Q: What surface does the binder cover on this target, a DUF7739 domain-containing protein from Streptomyces?

A: A mostly helical patch, with aromatic and small hydrophobic side chains bordered by charged ones. All structures and binding effects here are computed, not measured, and may be mistaken.

Q: The target sequence is: MSSWSISHGTSEGGRLHCAYGSTAVLARHLAHVLSAADWRSIKWVFDRPRGAPFAVADTAASRIADVLYRACGHELMPEVWAVMAYDLAVTADRAAGSREPWTWT

The starting design, an 83-residue minibinder, is: DEEEEEEERLKFKRFVIRMMKRLRKEARKHKLPEDEVQKMMREMMEEIFERAKGEPPERNRAIARRMMRRFRRIIRRLVERRR

Here is the predicted structure of the unmutated complex.
């Protein structure tokens, strides 16, 4: 409704709920702390239209998780957004480990 | 209740991230390879949170501090190697 539900597969126990506004703010912090190359590699995920479900292949999810892990430890990343980036990275990492698509619905 | 437990989990995650930022800052002062430091930080955070799962909440900070001492020791070895 007003948030993304993020998981791999259809598991209810693995879903992360991120308000659309929160993902927009997170994206601004990611753009600020990541290298230009790293941000470009993941920007497309955050550019997706609200309410339009999509899936990310497991191999791409692995790369996105690595980028998000780098962002969550950055000195300039505020703690609240670092936690969100970490939680998001974990969901992408799980998708990669399960060889399943990482889905935003 | 569930809200109190969630708040405690968030506080612990913030604490661990804060400590990792301090160690990353120290590693950068010594110009250690960023990709190696980031990998070690990720692995350490994963282990801290995994170890905390089976423990009472009061153990959380002790677990994190022990792991952080281990990480600092590794950083010191890397700094000495580069001398």
């Amino acid at each position: 409704m007003s948030s993304w539900s993020i998981s791999h597969g259809t598991s209810e126990g693995g879903r992360l709920h991120c308000a659309y506004g929160s993902t927009a703010v997170l994206a601004r912090h990611l753009a600020h702390v990541l290298s230009a190359a790293d941000w470009r590699s993941i920007k497309w995920v955050f550019d997706r239209p609200r309410g339009a479900p999509f899936a990310v292949a497991d191999t791409a999810a692995s790369r996105i998780a690595d980028v998000l892990y780098r962002a969550c430890g950055h000195e300039l990343m505020p703690e609240v957004w670092a936690v969100m980036a970490y939680d998001l990275a974990v969901t992408a990492d799980r998708a990669a480990g399960s060889r399943e698509p990482w889905t935003w619905t | 209740d569930e809200e109190e437990e969630e708040e405690e989990r968030l506080k612990f995650k913030r604490f661990v991230i804060r400590m990792m930022k301090r160690l990353r800052k120290e590693a950068r002062k010594h110009k250690l390879p960023e990709d190696e430091v980031q990998k070690m930080m990720r692995e350490m955070m994963e282990e801290i949170f995994e170890r905390a799962k089976g423990e009472p909440p009061e153990r959380n900070r002790a677990i994190a501090r022990r792991m952080m001492r281990r990480f600092r020791r590794i950083i010191r070895r890397l700094v000495e190697r580069r001398r």

How do they meet?

A: The binder's first helix lies against the target's Glu79, Ala82 and Val83, and its second against Asp66, Tyr69 and Tyr86. Each variant makes replacements in the best design so far and is compared with it.

Q: What comes of lysine 25 to glutamine with glutamine 38 to glutamate?

A: Predicted binding is reduced, and no reliable pose emerges. The lysine rested on the target's Glu75, and the glutamine hydrogen-bonded to the backbone of target Tyr69. Both replacements make the binder more negative, which may suit this acidic surface poorly.

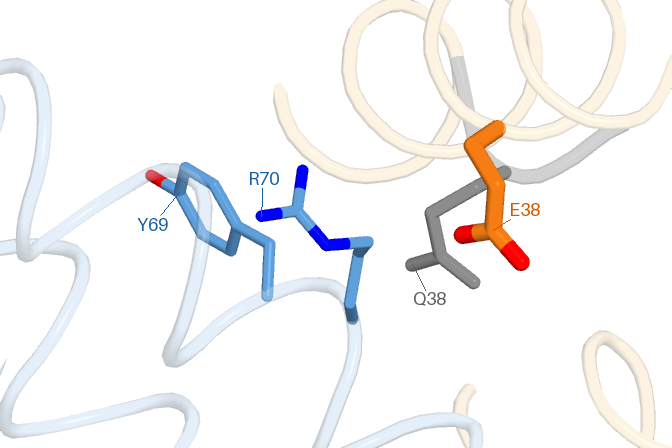
Glutamine 38 to glutamate near Tyr69 and Arg70, with old side chains gray, new ones orange and target residues blue. In every panel, a dashed line is a polar contact in that particular model; some don't hold up in repeat predictions, and the text doesn't count them.

Q: Isoleucine 17 to alanine and lysine 21 to arginine?

A: The modelled interface deteriorates, leaving the placement uncertain. Alanine probably cannot fill the isoleucine's space against target Ala82 and Val83, though the lysine's hydrogen bond to the target's Met77 backbone may also be disturbed.

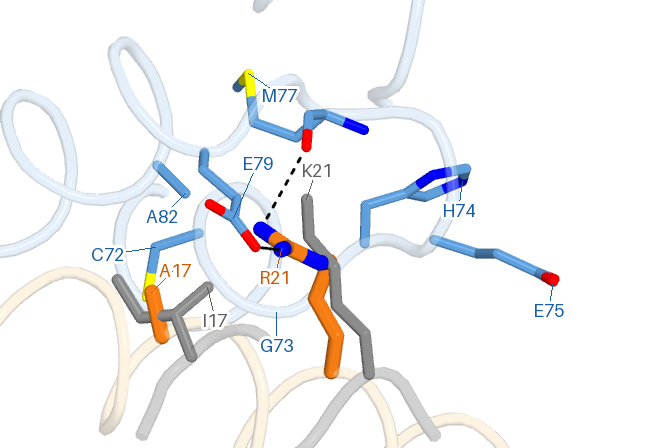
Replacements at 17 and 21 near target Gly73, Met77 and Ala82.

Q: Arginine 14 to methionine, isoleucine 17 to glycine and lysine 25 to asparagine?

A: These reduce predicted binding, with no dependable pose. The arginine only grazed the target, but glycine removes a packing side chain and tends to destabilize helices.

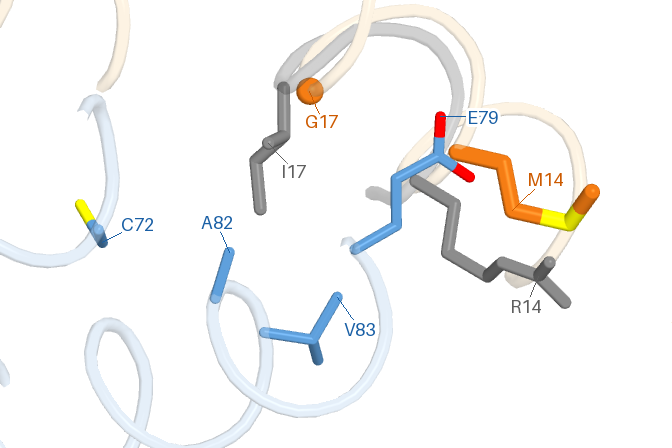
Replacements at 14 and 17, overlaid on the earlier pose, near target Glu79 and Val83.

Q: Lysine 25 to alanine and glutamate 46 to leucine?

A: Predicted binding is reduced, and the binder has no clear placement. Removing the negative charge near target Asp93 should ease repulsion, so losing the lysine beside target Glu75, or a poorly suited leucine, may outweigh that.

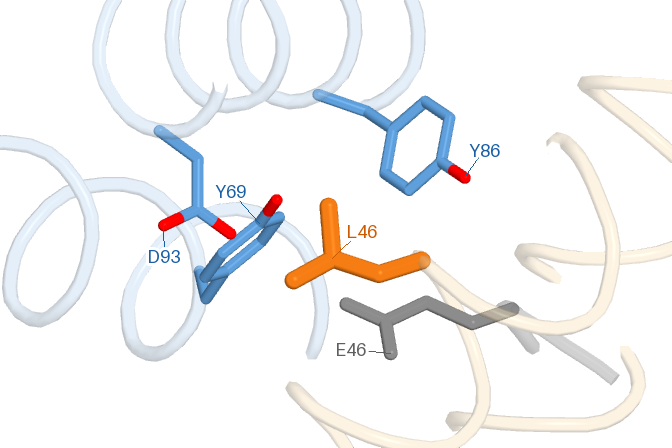
Glutamate 46 to leucine near target Tyr69, Tyr86 and Asp93.

Q: Arginine 18 to lysine, methionine 41 to leucine and methionine 45 to valine?

A: Predicted binding is essentially unchanged, so the starting design stays. Lysine touches target Glu79 without the arginine's salt bridge, valine keeps the contact with target Tyr86, and leucine makes no lasting contact.

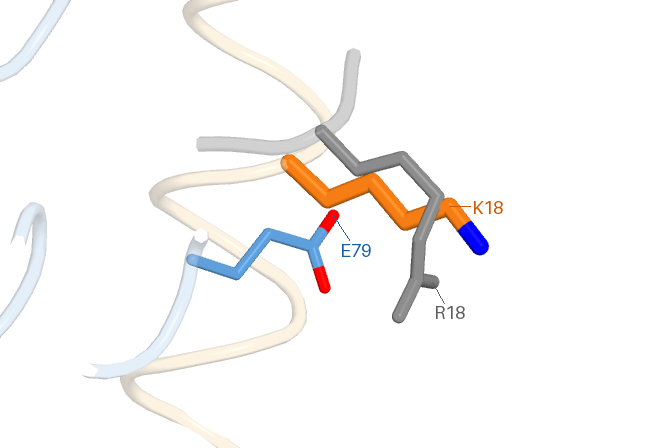
Arginine 18 to lysine beside target Glu79.

Q: Leucine 10 to tyrosine and arginine 24 to leucine?

A: The modelled interface improves, and both are carried forward. Tyrosine packs against target Val83, which the old leucine hardly reached. Leucine 24 still touches target Gly73 but gives up the arginine's backbone hydrogen bonds. Added hydrophobic contact plausibly compensates.

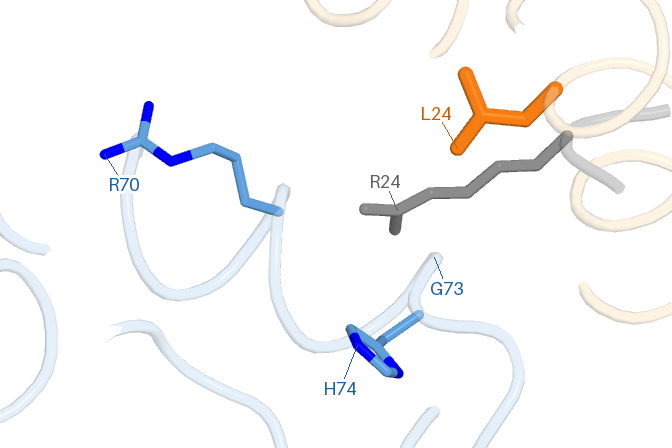
Arginine 24 to leucine near target Arg70, Gly73 and His74.

Q: Methionine 45 to arginine and phenylalanine 71 to methionine?

A: Predicted binding is reduced. Position 45 trades target Tyr86 for Tyr69, and the binder's Lys13 and Arg14 lose contact with target Val83. A charge may fit badly among those rings, while position 71, away from the interface, could affect the fold.

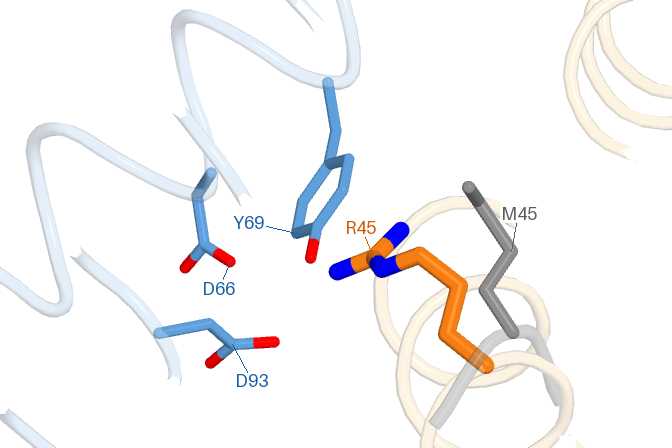
Methionine 45 to arginine near target Asp66, Tyr69 and Asp93, with the old binder overlaid on the new pose.

Q: Isoleucine 17 to leucine, lysine 21 to histidine and arginine 42 to glutamate?

A: The modelled interface deteriorates sharply, and no convincing pose remains. The arginine formed a salt bridge with target Asp66, which glutamate would be expected to repel. Two contacts of the first helix change too, so the cause is not isolated.

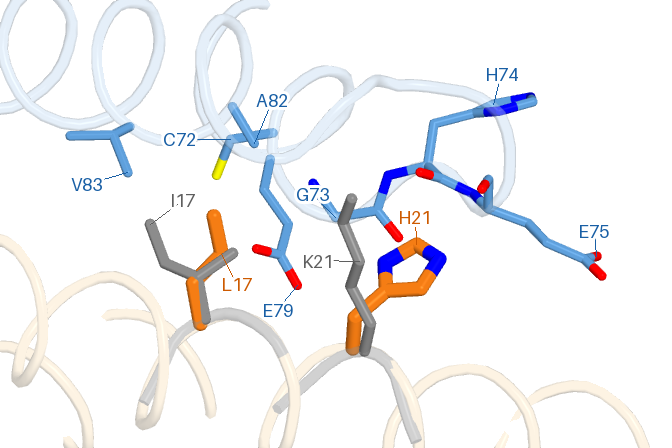
Replacements at 17 and 21, overlaid on the earlier pose, near target Gly73, Ala82 and Val83.

Q: Tyrosine 10 to phenylalanine, arginine 14 to asparagine and leucine 24 to histidine?

A: Predicted binding is greatly reduced, with the pose unresolved. Asparagine cannot reproduce the salt bridge the arginine now makes with target Glu79, and the side chains touching target Val83 and Gly73 also change.

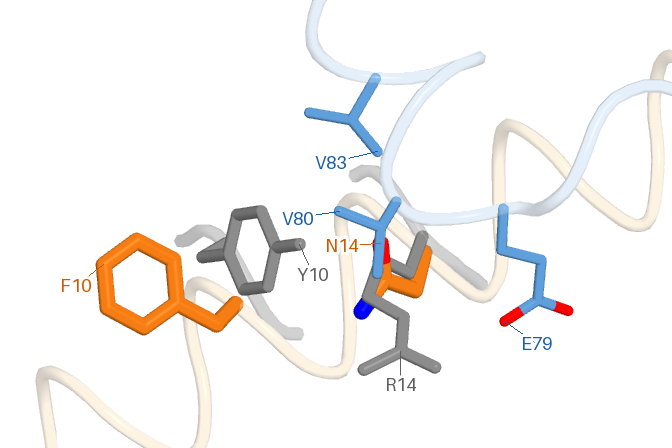
Replacements at 10 and 14, overlaid on the earlier pose, near target Glu79, Val80 and Val83.

Q: Isoleucine 17 to methionine and phenylalanine 49 to histidine?

A: There is a large reduction in predicted binding, and no trustworthy placement. Flexible methionine may fit target Ala82 and Val83 less snugly, and histidine is a more polar partner for target Tyr86 than phenylalanine.

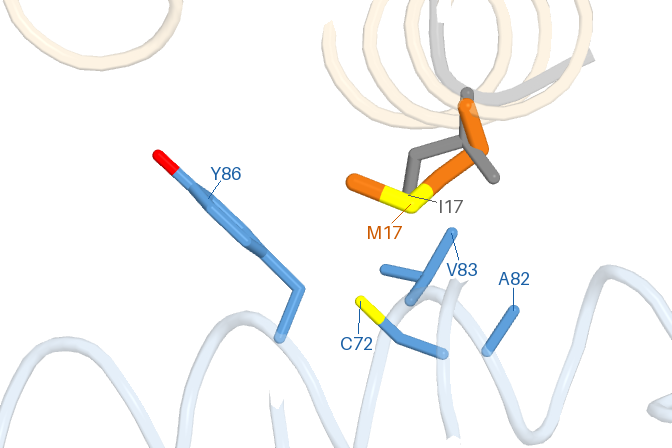
Isoleucine 17 to methionine near target Ala82, Val83 and Tyr86.

Q: Glutamate 34 to glutamine and methionine 41 to leucine?

A: Predicted binding is improved, and both are kept. Neither position touches the target consistently, before or after, so the effect looks indirect. The binder's Ile17 gains contact with target Tyr86, and its Gln38 bonds to the backbone of target Tyr69.

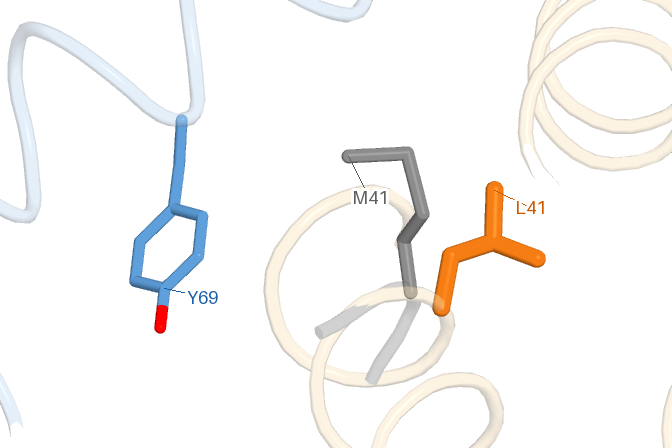
Methionine 41 to leucine near target Tyr69.

Q: Isoleucine 17 to leucine, lysine 21 to serine and methionine 45 to leucine?

A: The modelled interface deteriorates markedly, with no settled pose. Serine is probably too short for the lysine's bond to the target's Met77 backbone, and the leucines, branching differently from the old side chains, may pack poorly around target Tyr86.

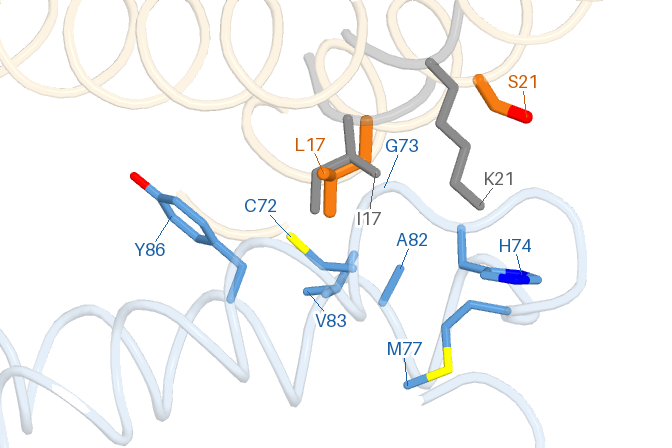
Replacements at 17 and 21 near target Met77, Ala82, Val83 and Tyr86.

Q: Isoleucine 17 to methionine and arginine 42 to tyrosine?

A: Predicted binding is reduced. Methionine keeps target Ala82 and Tyr86 but loses Val83. Tyrosine gains a hydrogen bond to the target's Tyr69 backbone but forfeits the salt bridge with Asp66. Either loss could be responsible.

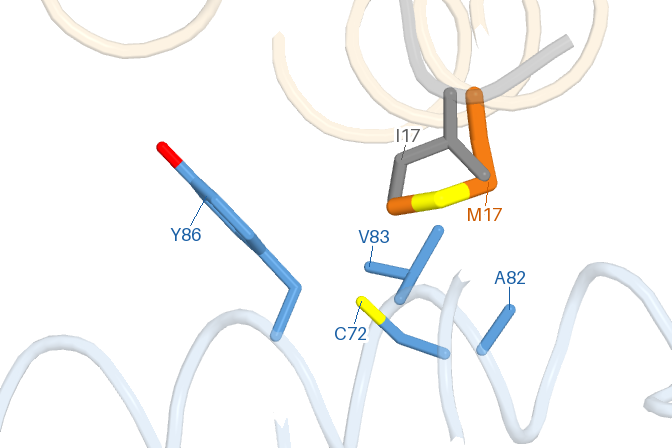
Isoleucine 17 to methionine beside target Cys72, Ala82, Val83 and Tyr86.

Q: Arginine 14 to tyrosine, arginine 28 to alanine and arginine 42 to glutamine?

A: Predicted binding is strongly reduced. Positions 14 and 42 still pack on the target but lose their salt bridges to its Glu79 and Asp66, and position 28 loses a faint touch on Glu75. Packing apparently cannot substitute for those charges.

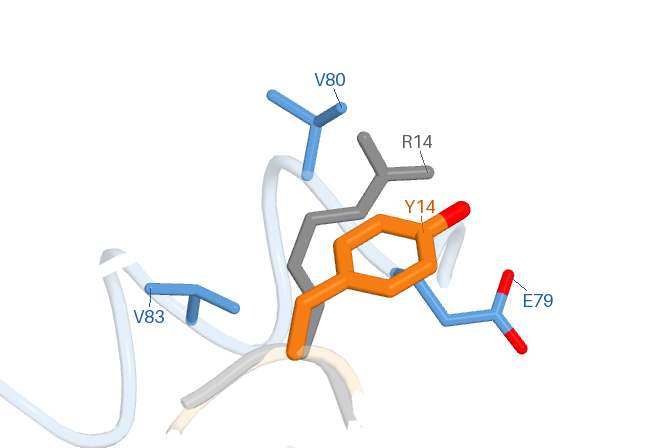
Arginine 14 to tyrosine near target Glu79, Val80 and Val83.

Q: Arginine 14 to phenylalanine and isoleucine 17 to asparagine?

A: The modelled interface deteriorates severely, and the pose is indeterminate. The chemistry seems backwards: a nonpolar ring replaces the partner of target Glu79, while a polar amide replaces the packing against target Ala82, Val83 and Tyr86.

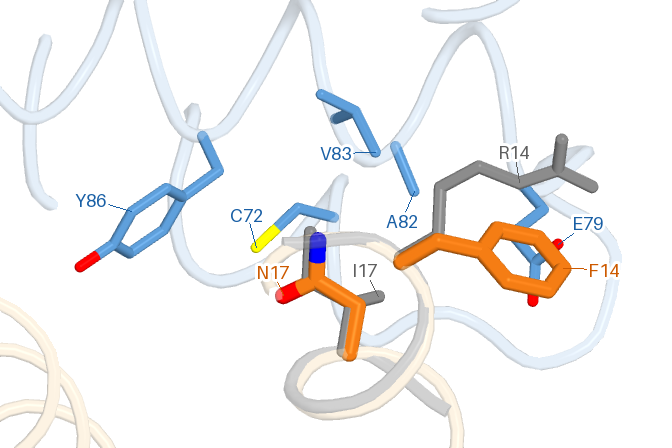
Replacements at 14 and 17, overlaid on the earlier pose, near target Glu79, Val83 and Tyr86.

Q: Glutamine 38 to methionine and glutamate 46 to histidine?

A: The modelled interface improves, so both stay. Methionine packs on target Tyr69 in place of a backbone hydrogen bond. Histidine removes the like charge near target Asp93 and hydrogen-bonds to Tyr69 and Tyr86, which leucine could not have done.

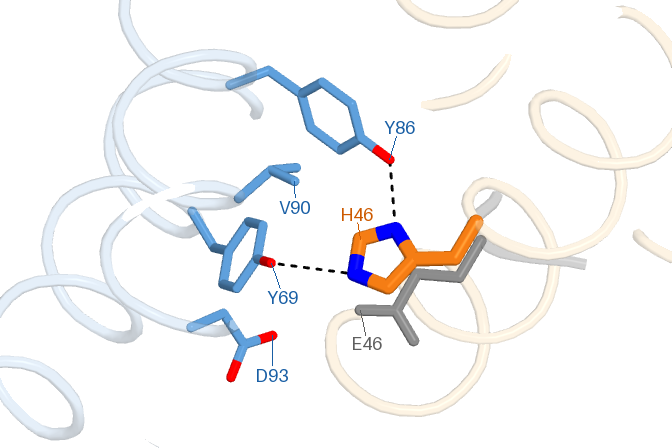
Glutamate 46 to histidine among target Tyr69, Tyr86, Val90 and Asp93.

Q: Methionine 20 to isoleucine, arginine 42 to lysine and methionine 45 to valine?

A: Predicted binding is improved, and all three are carried forward. The binder shifts, and position 20, which touched only target Cys72, also reaches Tyr69 and Tyr86. Lysine keeps the salt bridge to target Asp66 and adds hydrogen bonds to Ser62, while position 45 moves from target Tyr86 to Tyr69. These gains seem to outweigh the lost bonds from binder Arg18 to target Glu79 and binder Lys21 to target Met77.

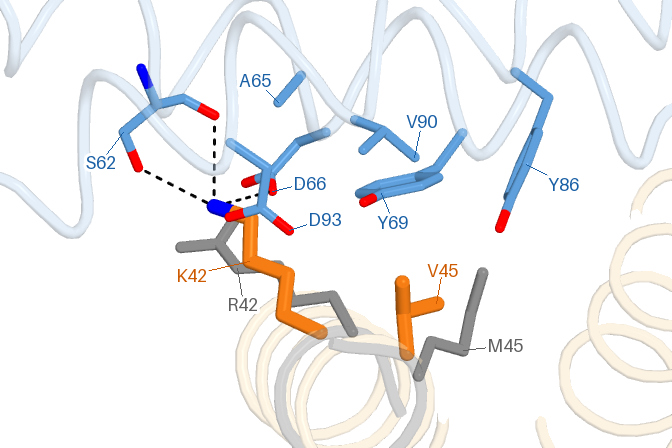
Replacements at 42 and 45 near target Ser62, Asp66 and Tyr69, with the old binder overlaid on the new pose.

Q: Glutamate 4 to glutamine, valine 16 to isoleucine and phenylalanine 49 to leucine?

A: These improve predicted binding and are retained. Position 16 still meets target Tyr86, position 49 still meets target Val90, and position 4 stays clear, so the contacts do not explain the gain.

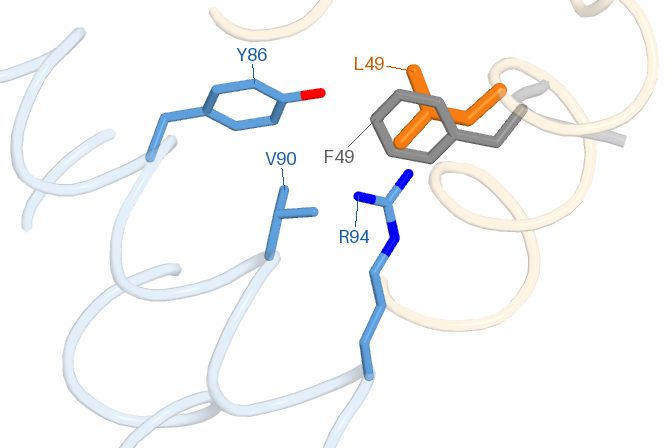
Phenylalanine 49 to leucine near target Tyr86, Val90 and Arg94.

Q: Aspartate 1 to serine, isoleucine 17 to valine and the binder's arginine 70 to lysine?

A: Predicted binding is about the same, and none is kept. Valine loses target Cys72 but holds Ala82, Val83 and Tyr86, perhaps because it branches like isoleucine. The other two positions lie off the interface.

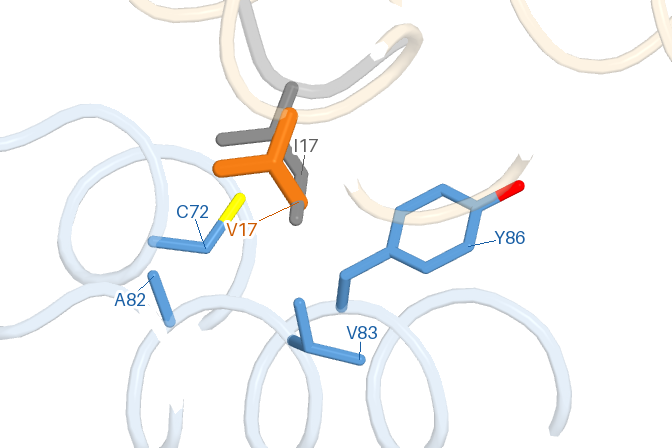
Isoleucine 17 to valine near target Cys72, Ala82, Val83 and Tyr86.

Q: Which design is best overall?

A: The variant that introduced Gln4, Ile16 and Leu49 into the binder. Its predicted binding is greatly improved over the start, with a confidently modelled interface.

Its sequence is: DEEQEEEERYKFKRFIIRMIKRLLKEARKHKLPQDEVMKMLKEMVHEILERAKGEPPERNRAIARRMMRRFRRIIRRLVERRR

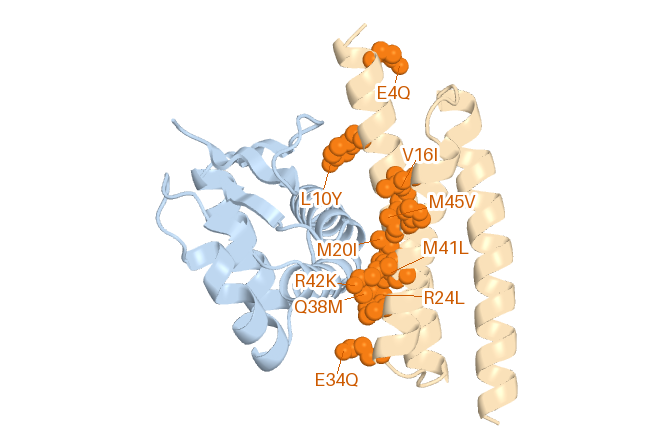
The final complex, with the target pale blue, the binder pale orange and side chains that differ from the start as orange spheres.

Q: What does this target want from a binder?

A: The predictions favor a hydrophobic center of branched side chains. Binder Ile16, Ile17 and Ile20 gather around target Tyr86, with Ile17 also covering Cys72, Ala82 and Val83. Binder Met38, Leu41 and Val45 cover target Tyr69, while binder Tyr10 and Leu49 reach target Val83 and Val90.

Around that center, they favor positive charges facing the target's acids: binder Lys13 with Asp87, Arg14 with Glu79, and Lys42 with Asp66.

They disfavor variants that remove the positive charge at binder position 14 or 42, replace its Lys21 or Lys25, or put anything tried other than isoleucine or valine at 17. Because replacements always came in groups, these preferences remain inferences.